Q: What surface does this nanobody cover on its target, an excisionase family DNA binding protein from Microbacterium?

The target: MTNTSTGKANADERRLLTPAEVAAKLGVTENALAIWRYYRRGPNFFKLGRAVRYDALEVEQFKEDNAQICRHDIRNLRRR

The starting nanobody: QVQLVESGGGLVQAGGSLRLSCAASGSISNIIAMGWYRQAPGKQREVVATSYFDGNINYADSVKGRFTISRDNDKNTVDLQMNNLKPEDTADYYCRAALLVSEGYYLNYWGQGTQVTVSS

The predicted pose of the binder on its target:
């Protein structure tokens, strides 16, 4: 994917996702996400101050990487 | 306005090494992530490695142990050391930078890409 354009518009705006937003996108609970963060599983995250935030591109990549896995079989999630 | 300039691509034999470099310039305050993505012909772009400003680093499983991302916040550069290259690493490699604009949004910038070709 390219976002290149002549001169000036080589950027796109993305949401900096909250755990609630990621949980909704993945069909899991926020508690499940918190557990994944503790065990270094699931989509990559970072801290902005005290707040946990997710990179939308990383969440999309995580979904694509795990597309072969049924949602109910989360034991096979990618490790970070 | 931000510009990302990649360098270091080229042709290399399998098992070899390359180092990619990317420099950000322009209005570069509030960078929260820099990294590398790649796209092979006929495939979707995929993450290779991302370095977040809080110290978190993400690598694709296929490159763990072979590739190392590093960032120099003073120069606003991000490098990707690629060792033990395989033909399946052949792709266009794109530098990416994310700049925070508000609590809920960031701007995502891409370089023009540099080609890496790994011959068997």
């Amino acid at each position: 994917m390219t976002n290149t354009s002549t001169g000036k518009a080589n950027a796109d705006e993305r949401r900096l996702l909250t755990p609630a937003e990621v949980a909704a996108k993945l069909g899991v609970t926020e508690n499940a996400l918190a557990i994944w963060r503790y065990y270094r599983r699931g989509p990559n995250f970072f801290k902005l101050g005290r707040a946990v935030r997710y990179d939308a591109l990383e969440v999309e990549q995580f979904k694509e990487d795990n597309a072969q896995i049924c949602r109910h079989d989360i034991r096979n999630l990618r490790r970070r | 306005q931000v510009q990302l300039v990649e360098s270091g691509g080229g042709l290399v034999q399998a098992g070899g090494s390359l180092r990619l470099s990317c420099a950000a310039s322009g209005s570069i305050s509030n960078i929260i992530a820099m990294g590398w993505y790649r796209q092979a012909p006929g495939k979707q772009r995929e993450v290779v490695a991302t370095s977040y400003f809080d110290g978190n680093i993400n690598y694709a499983d296929s490159v763990k142990g072979r590739f190392t991302i590093s960032r120099d916040n003073d120069k606003n550069t991000v490098d990707l050391q690629m060792n033990n290259l395989k033909p399946e690493d052949t792709a266009d490699y794109y530098c990416r930078a994310a700049l925070l604009v508000s609590e809920g949004y960031y701007l995502n910038y891409w370089g023009q890409g540099t080609q890496v070709t790994v011959s068997s």

A: It covers strands carrying target D12 to L16, F46 to L48, R53 and D55, plus nearby loops and a helix bearing L57, E58 and Q61. Numbering is sequential along each chain, not an antibody scheme. Every structure and outcome here is computed, so even a believable effect on binding remains unmeasured.

Q: Each round changes the binder and compares it with the reference, the best design so far. What does F53L do in CDR2?

A: The predicted effect is positive, and it becomes the reference. Phenylalanine rests against target F46 and L48, whereas leucine only grazes K47 and L48. Binder N56 gains a hydrogen bond to the target F45 backbone while binder T50 loses one to E58, so the contacts offer no clear explanation.

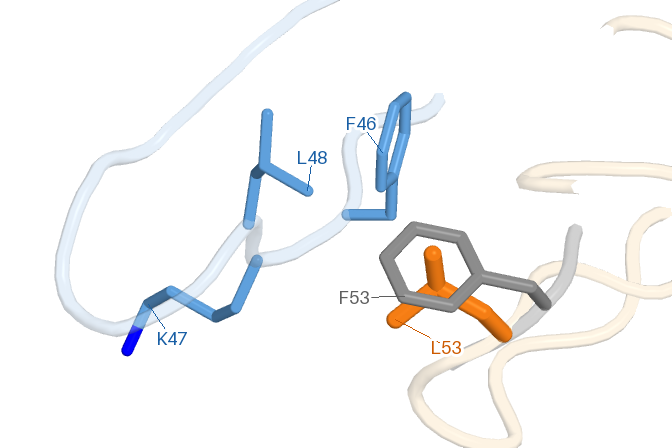
F53L near target F46, K47 and L48, with the old side chain gray, the new one orange and target residues blue. Only one of the repeated predictions is pictured each time, with dashes for its possible hydrogen bonds; the text goes by what most predictions agree on, which may be fewer bonds.

Q: And D54A in CDR2 with R96M in CDR3?

A: The pair underperforms in silico. Alanine gives up aspartate's contact with target F46 and its hydrogen bond to the K47 backbone, methionine loses the salt bridge to target D55, and the pose shifts. Either loss could be responsible.

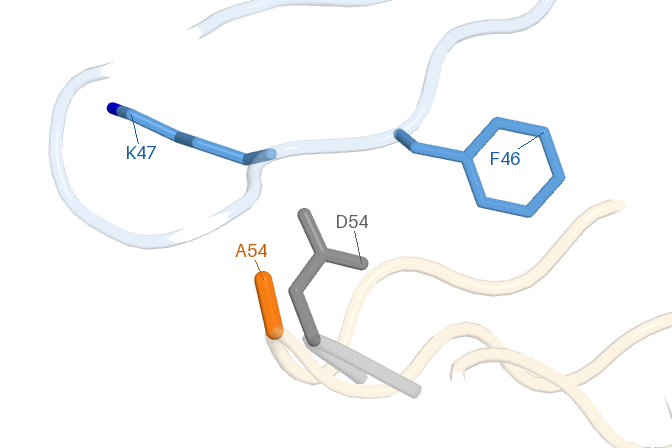
D54A beside target F46 and K47.

Q: What about Y52K in CDR2 with L100I in CDR3?

A: They are predicted to be very harmful, and no reliable binding arrangement emerges. Binder Y52 lies against target F46 and D55 and hydrogen-bonds to D55 and E58, while L100 merely brushes L16 and L48. Losing the tyrosine is the likelier cause, though it is not isolated.

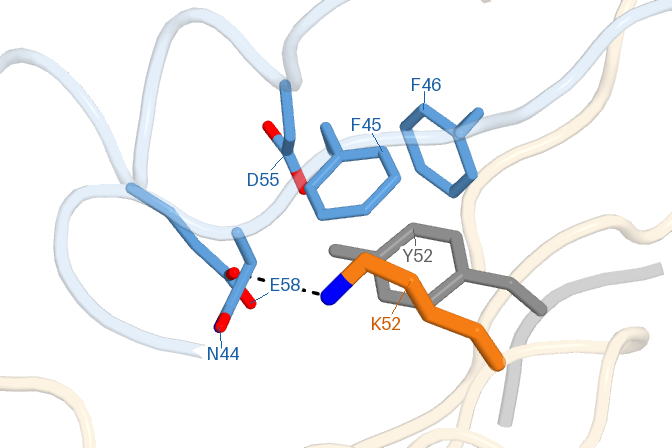
Y52K with target N44, F45, F46, D55 and E58.

Q: How do V101I and G104Y fare in CDR3?

A: Together they are predicted to be harmless, with no gain, so the reference stays. Isoleucine meets target E13 more fully. Tyrosine keeps glycine's backbone hydrogen bond with target L16 and adds contact with R15 and T18.

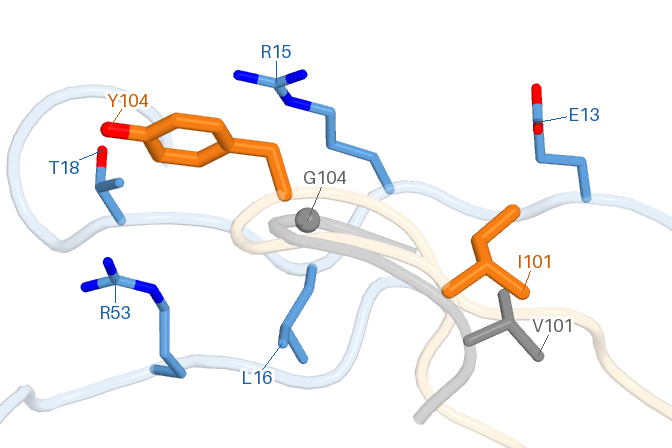
G104Y and V101I with target E13, R15, L16, T18 and R53.

Q: What does D54E do?

A: Its predicted effect is negative. Glutamate keeps the charge and still touches target K47, but loses the F46 contact and the bond to the K47 backbone. The extra carbon probably puts the carboxylate out of position.

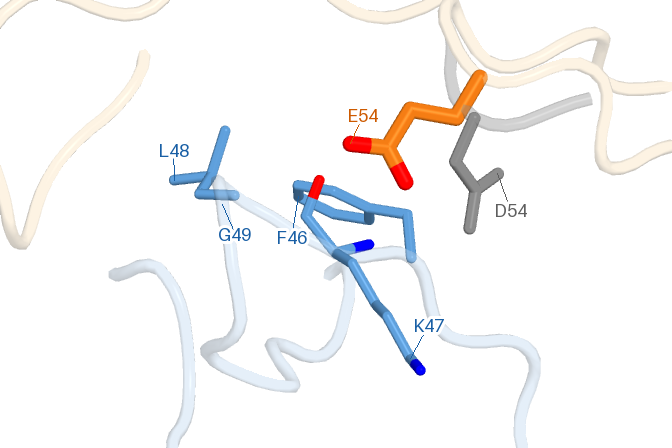
D54E beside target F46, K47, L48 and G49.

Q: And D54P?

A: Proline underperforms in silico. Its side chain cannot hydrogen-bond, and it makes no lasting contact with the target where aspartate engages F46 and K47.

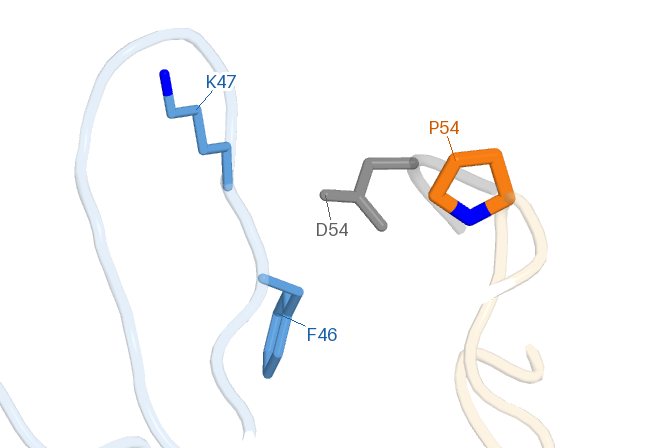
D54P beside target F46 and K47.

Q: What comes of I57L in CDR2 with L100F?

A: The predicted effect is neutral, and neither is kept. Binder position 57 has no stable target contact either way. Phenylalanine fits more closely against the hydrophobic target L16 and L48, without an evident net benefit.

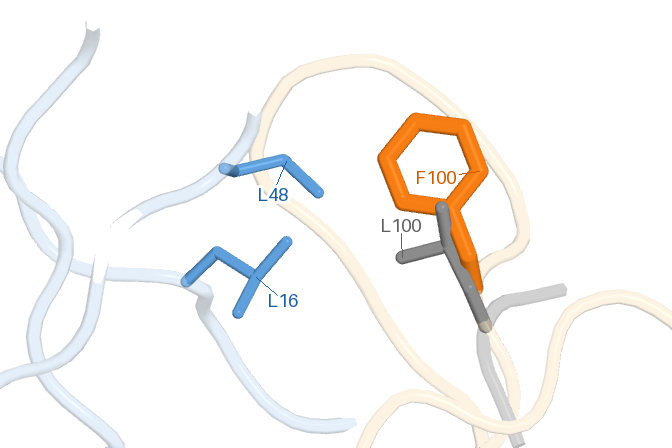
L100F near target L16 and L48.

Q: What happens with Y106P in CDR3?

A: It is predicted to be severely harmful, leaving no trustworthy model of the complex. Tyrosine lies along target R14, R15 and L16, pairs backbones with R14, and hydrogen-bonds to D55 and the A56 backbone. Proline lacks both the phenol ring and a backbone NH, so it probably disrupts side-chain contacts and strand pairing together.

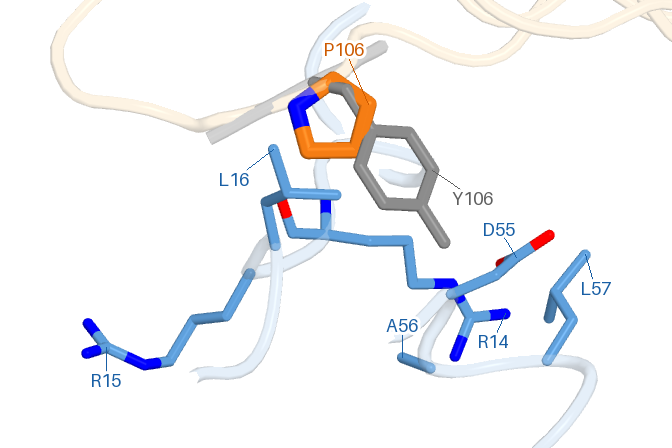
Y106P laid onto the earlier design's pose, with target R14, R15, L16, D55, A56 and L57.

Q: And Y105F, next door?

A: This substitution is predicted to be harmless, and the reference stands. The ring still contacts target E13 and R15. Only the hydrogen bond to R15 goes, suggesting the hydroxyl is dispensable.

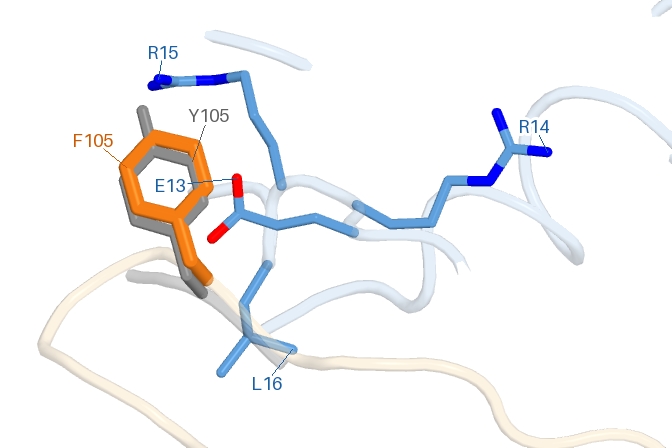
Y105F with target E13, R14, R15 and L16.

Q: What does N58Y do in CDR2?

A: It outperforms the reference in silico and replaces it. Asparagine touches target N44 and hydrogen-bonds to E58. Tyrosine spreads across R40, N44 and F45 and bonds to the F45 backbone. Binder Y37 and T50 now bond to target E58, and binder N56 switches from F45 to R40. The broad ring and rearranged bonds plausibly explain the gain.

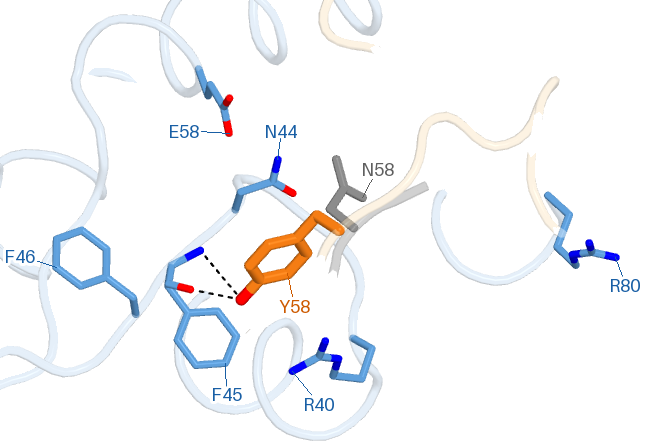
N58Y with target R40, N44, F45, F46, E58 and R80.

Q: How about D54Q with L107V in CDR3?

A: The predicted effect is negative. Valine keeps leucine's contact with target E13. Glutamine touches K47 but loses F46 and the backbone bond, as glutamate does, making it the likelier culprit.

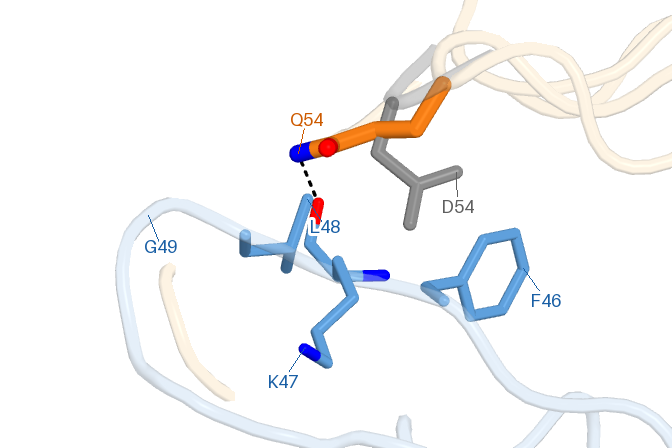
D54Q beside target F46, K47, L48 and G49.

Q: And T50K with N56G, both in CDR2?

A: This pair is predicted to be harmful. Lysine turns threonine's hydrogen bond with target E58 into a salt bridge, but glycine loses the bond to R40. The pose shifts, and binder Y52 lets go of target D55 and binder Y37 loses its bond to E58. The substitutions' separate effects are unknown.

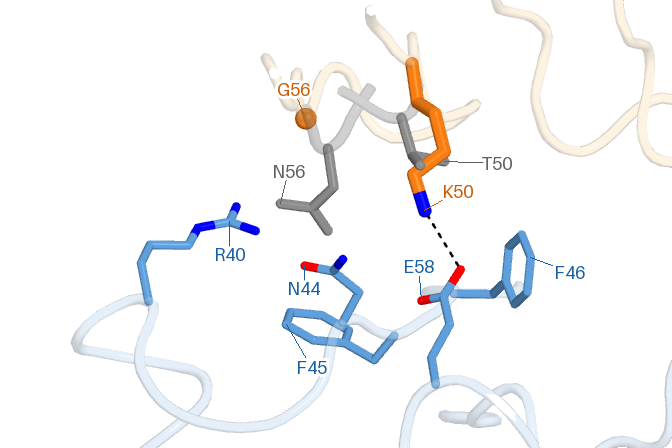
T50K and N56G with target R40, N44, F45, F46 and E58.

Q: What does Y58K do?

A: It underperforms badly in silico. Lysine touches target N44 and E58 without a salt bridge, and gives up tyrosine's hold on R40 and F45. A flexible, positive chain seems a poor substitute for a ring beside a positive arginine.

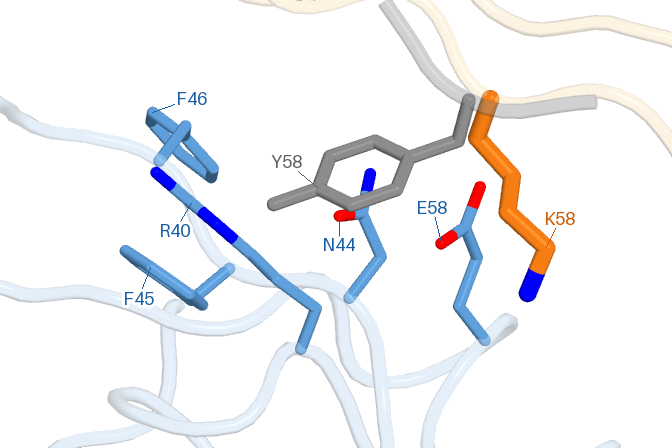
Y58K with target R40, N44, F45, F46 and E58.

Q: What about D54L?

A: The predicted effect is strongly negative. Leucine resembles aspartate in shape but is nonpolar, and only skims target K47, losing F46 and the backbone bond. Shape alone appears insufficient here.

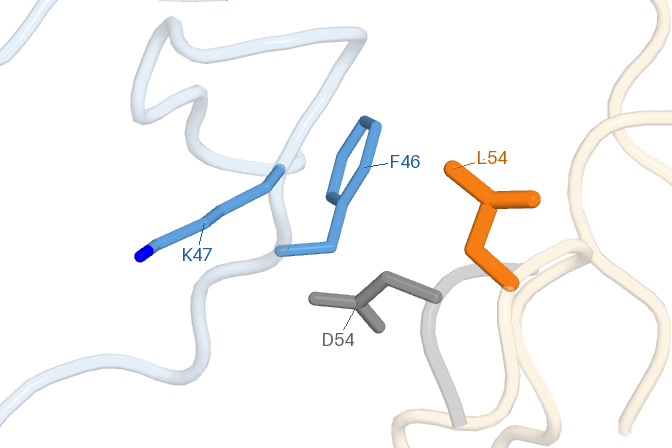
D54L beside target F46 and K47.

Q: And Y58K combined with L100I?

A: The combination is predicted to be very harmful. Isoleucine adds target L16 to the L48 contact, but lysine retains only N44 from tyrosine's patch. Y58K alone could account for the decline.

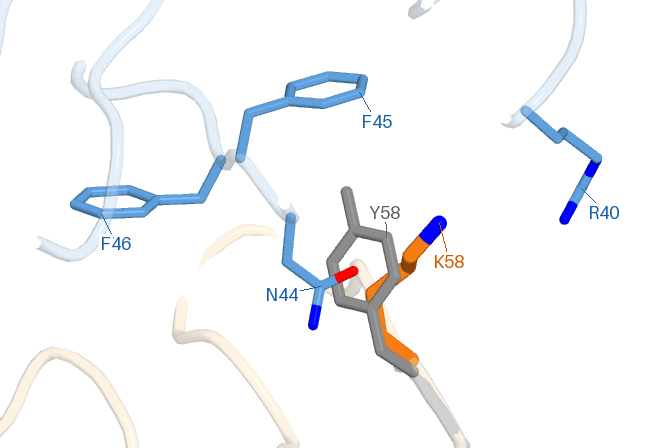
Y58K with target R40, N44, F45 and F46.

Q: What do G104Y and Y105A do together?

A: They are predicted to be helpful and enter the reference. The new tyrosine keeps the backbone bond with target L16 and leans on T18 and R53, while binder E103 gains a backbone hydrogen bond to R53. Alanine retains E13 but releases R15. Moving the bulk one position may suit this surface, but neither substitution appears alone, and G104Y with V101I brings no gain on an earlier reference.

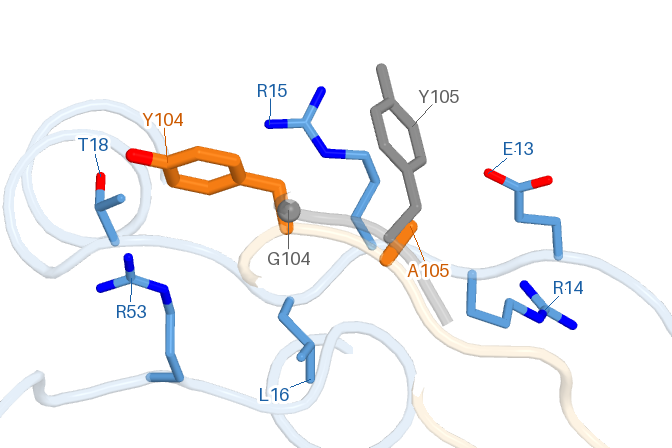
G104Y and Y105A with target E13, R14, R15, L16, T18 and R53.

Q: How do N56D and L107K fare?

A: They underperform severely in silico. Aspartate converts the hydrogen bond with target R40 into a salt bridge, while lysine trades leucine's firm E13 contact for a glancing one with D12 and E13. Both charges look complementary, so the contacts leave the size of the drop unexplained.

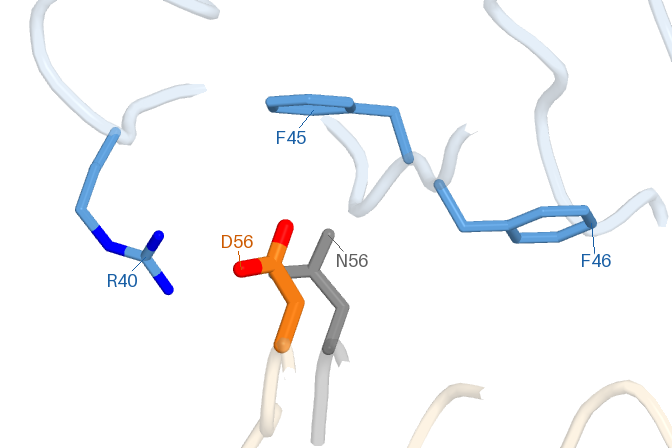
N56D near target R40, F45 and F46.

Q: Which design is best overall?

A: The one carrying F53L, N58Y, G104Y and Y105A. It far outperforms the start in silico, with a confidently modelled interface.

Its sequence: QVQLVESGGGLVQAGGSLRLSCAASGSISNIIAMGWYRQAPGKQREVVATSYLDGNIYYADSVKGRFTISRDNDKNTVDLQMNNLKPEDTADYYCRAALLVSEYAYLNYWGQGTQVTVSS

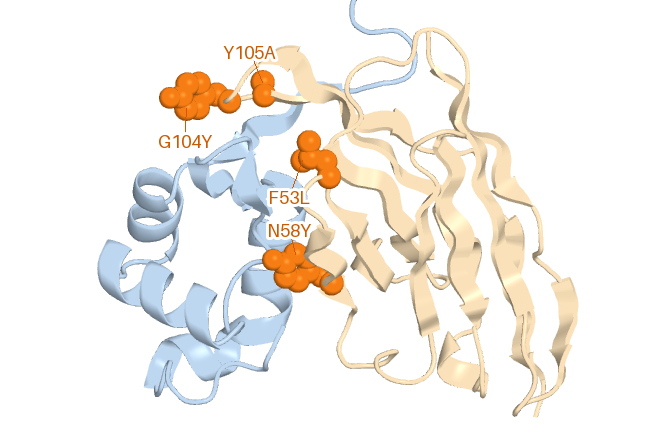
The final complex, with the target pale blue, the binder pale orange and side chains that differ from the start as orange spheres.

Q: What does this target want from a binder?

A: In CDR2, the predictions favor leucine over phenylalanine at 53, aspartate at 54 for the target K47 backbone, and tyrosine at 58 across target R40, N44 and F45. Binder Y37, T50, Y52 and R96 supply hydrogen bonds or salt bridges to the acidic patch of target D55 and E58, though none is tested alone.

In CDR3, they favor backbone pairing of binder 104, 106 and 108 with target L16, R14 and D12, with tyrosine at 106, and tyrosine at 104 alongside alanine at 105. Hydrophobic changes at 57, 100 and 101 bring no evident gain.

The predictions argue against replacing binder D54, placing proline at 106 or lysine at 58, and assuming that an added opposite charge will help: every variant that introduces a lysine falls behind, even when a new salt bridge forms.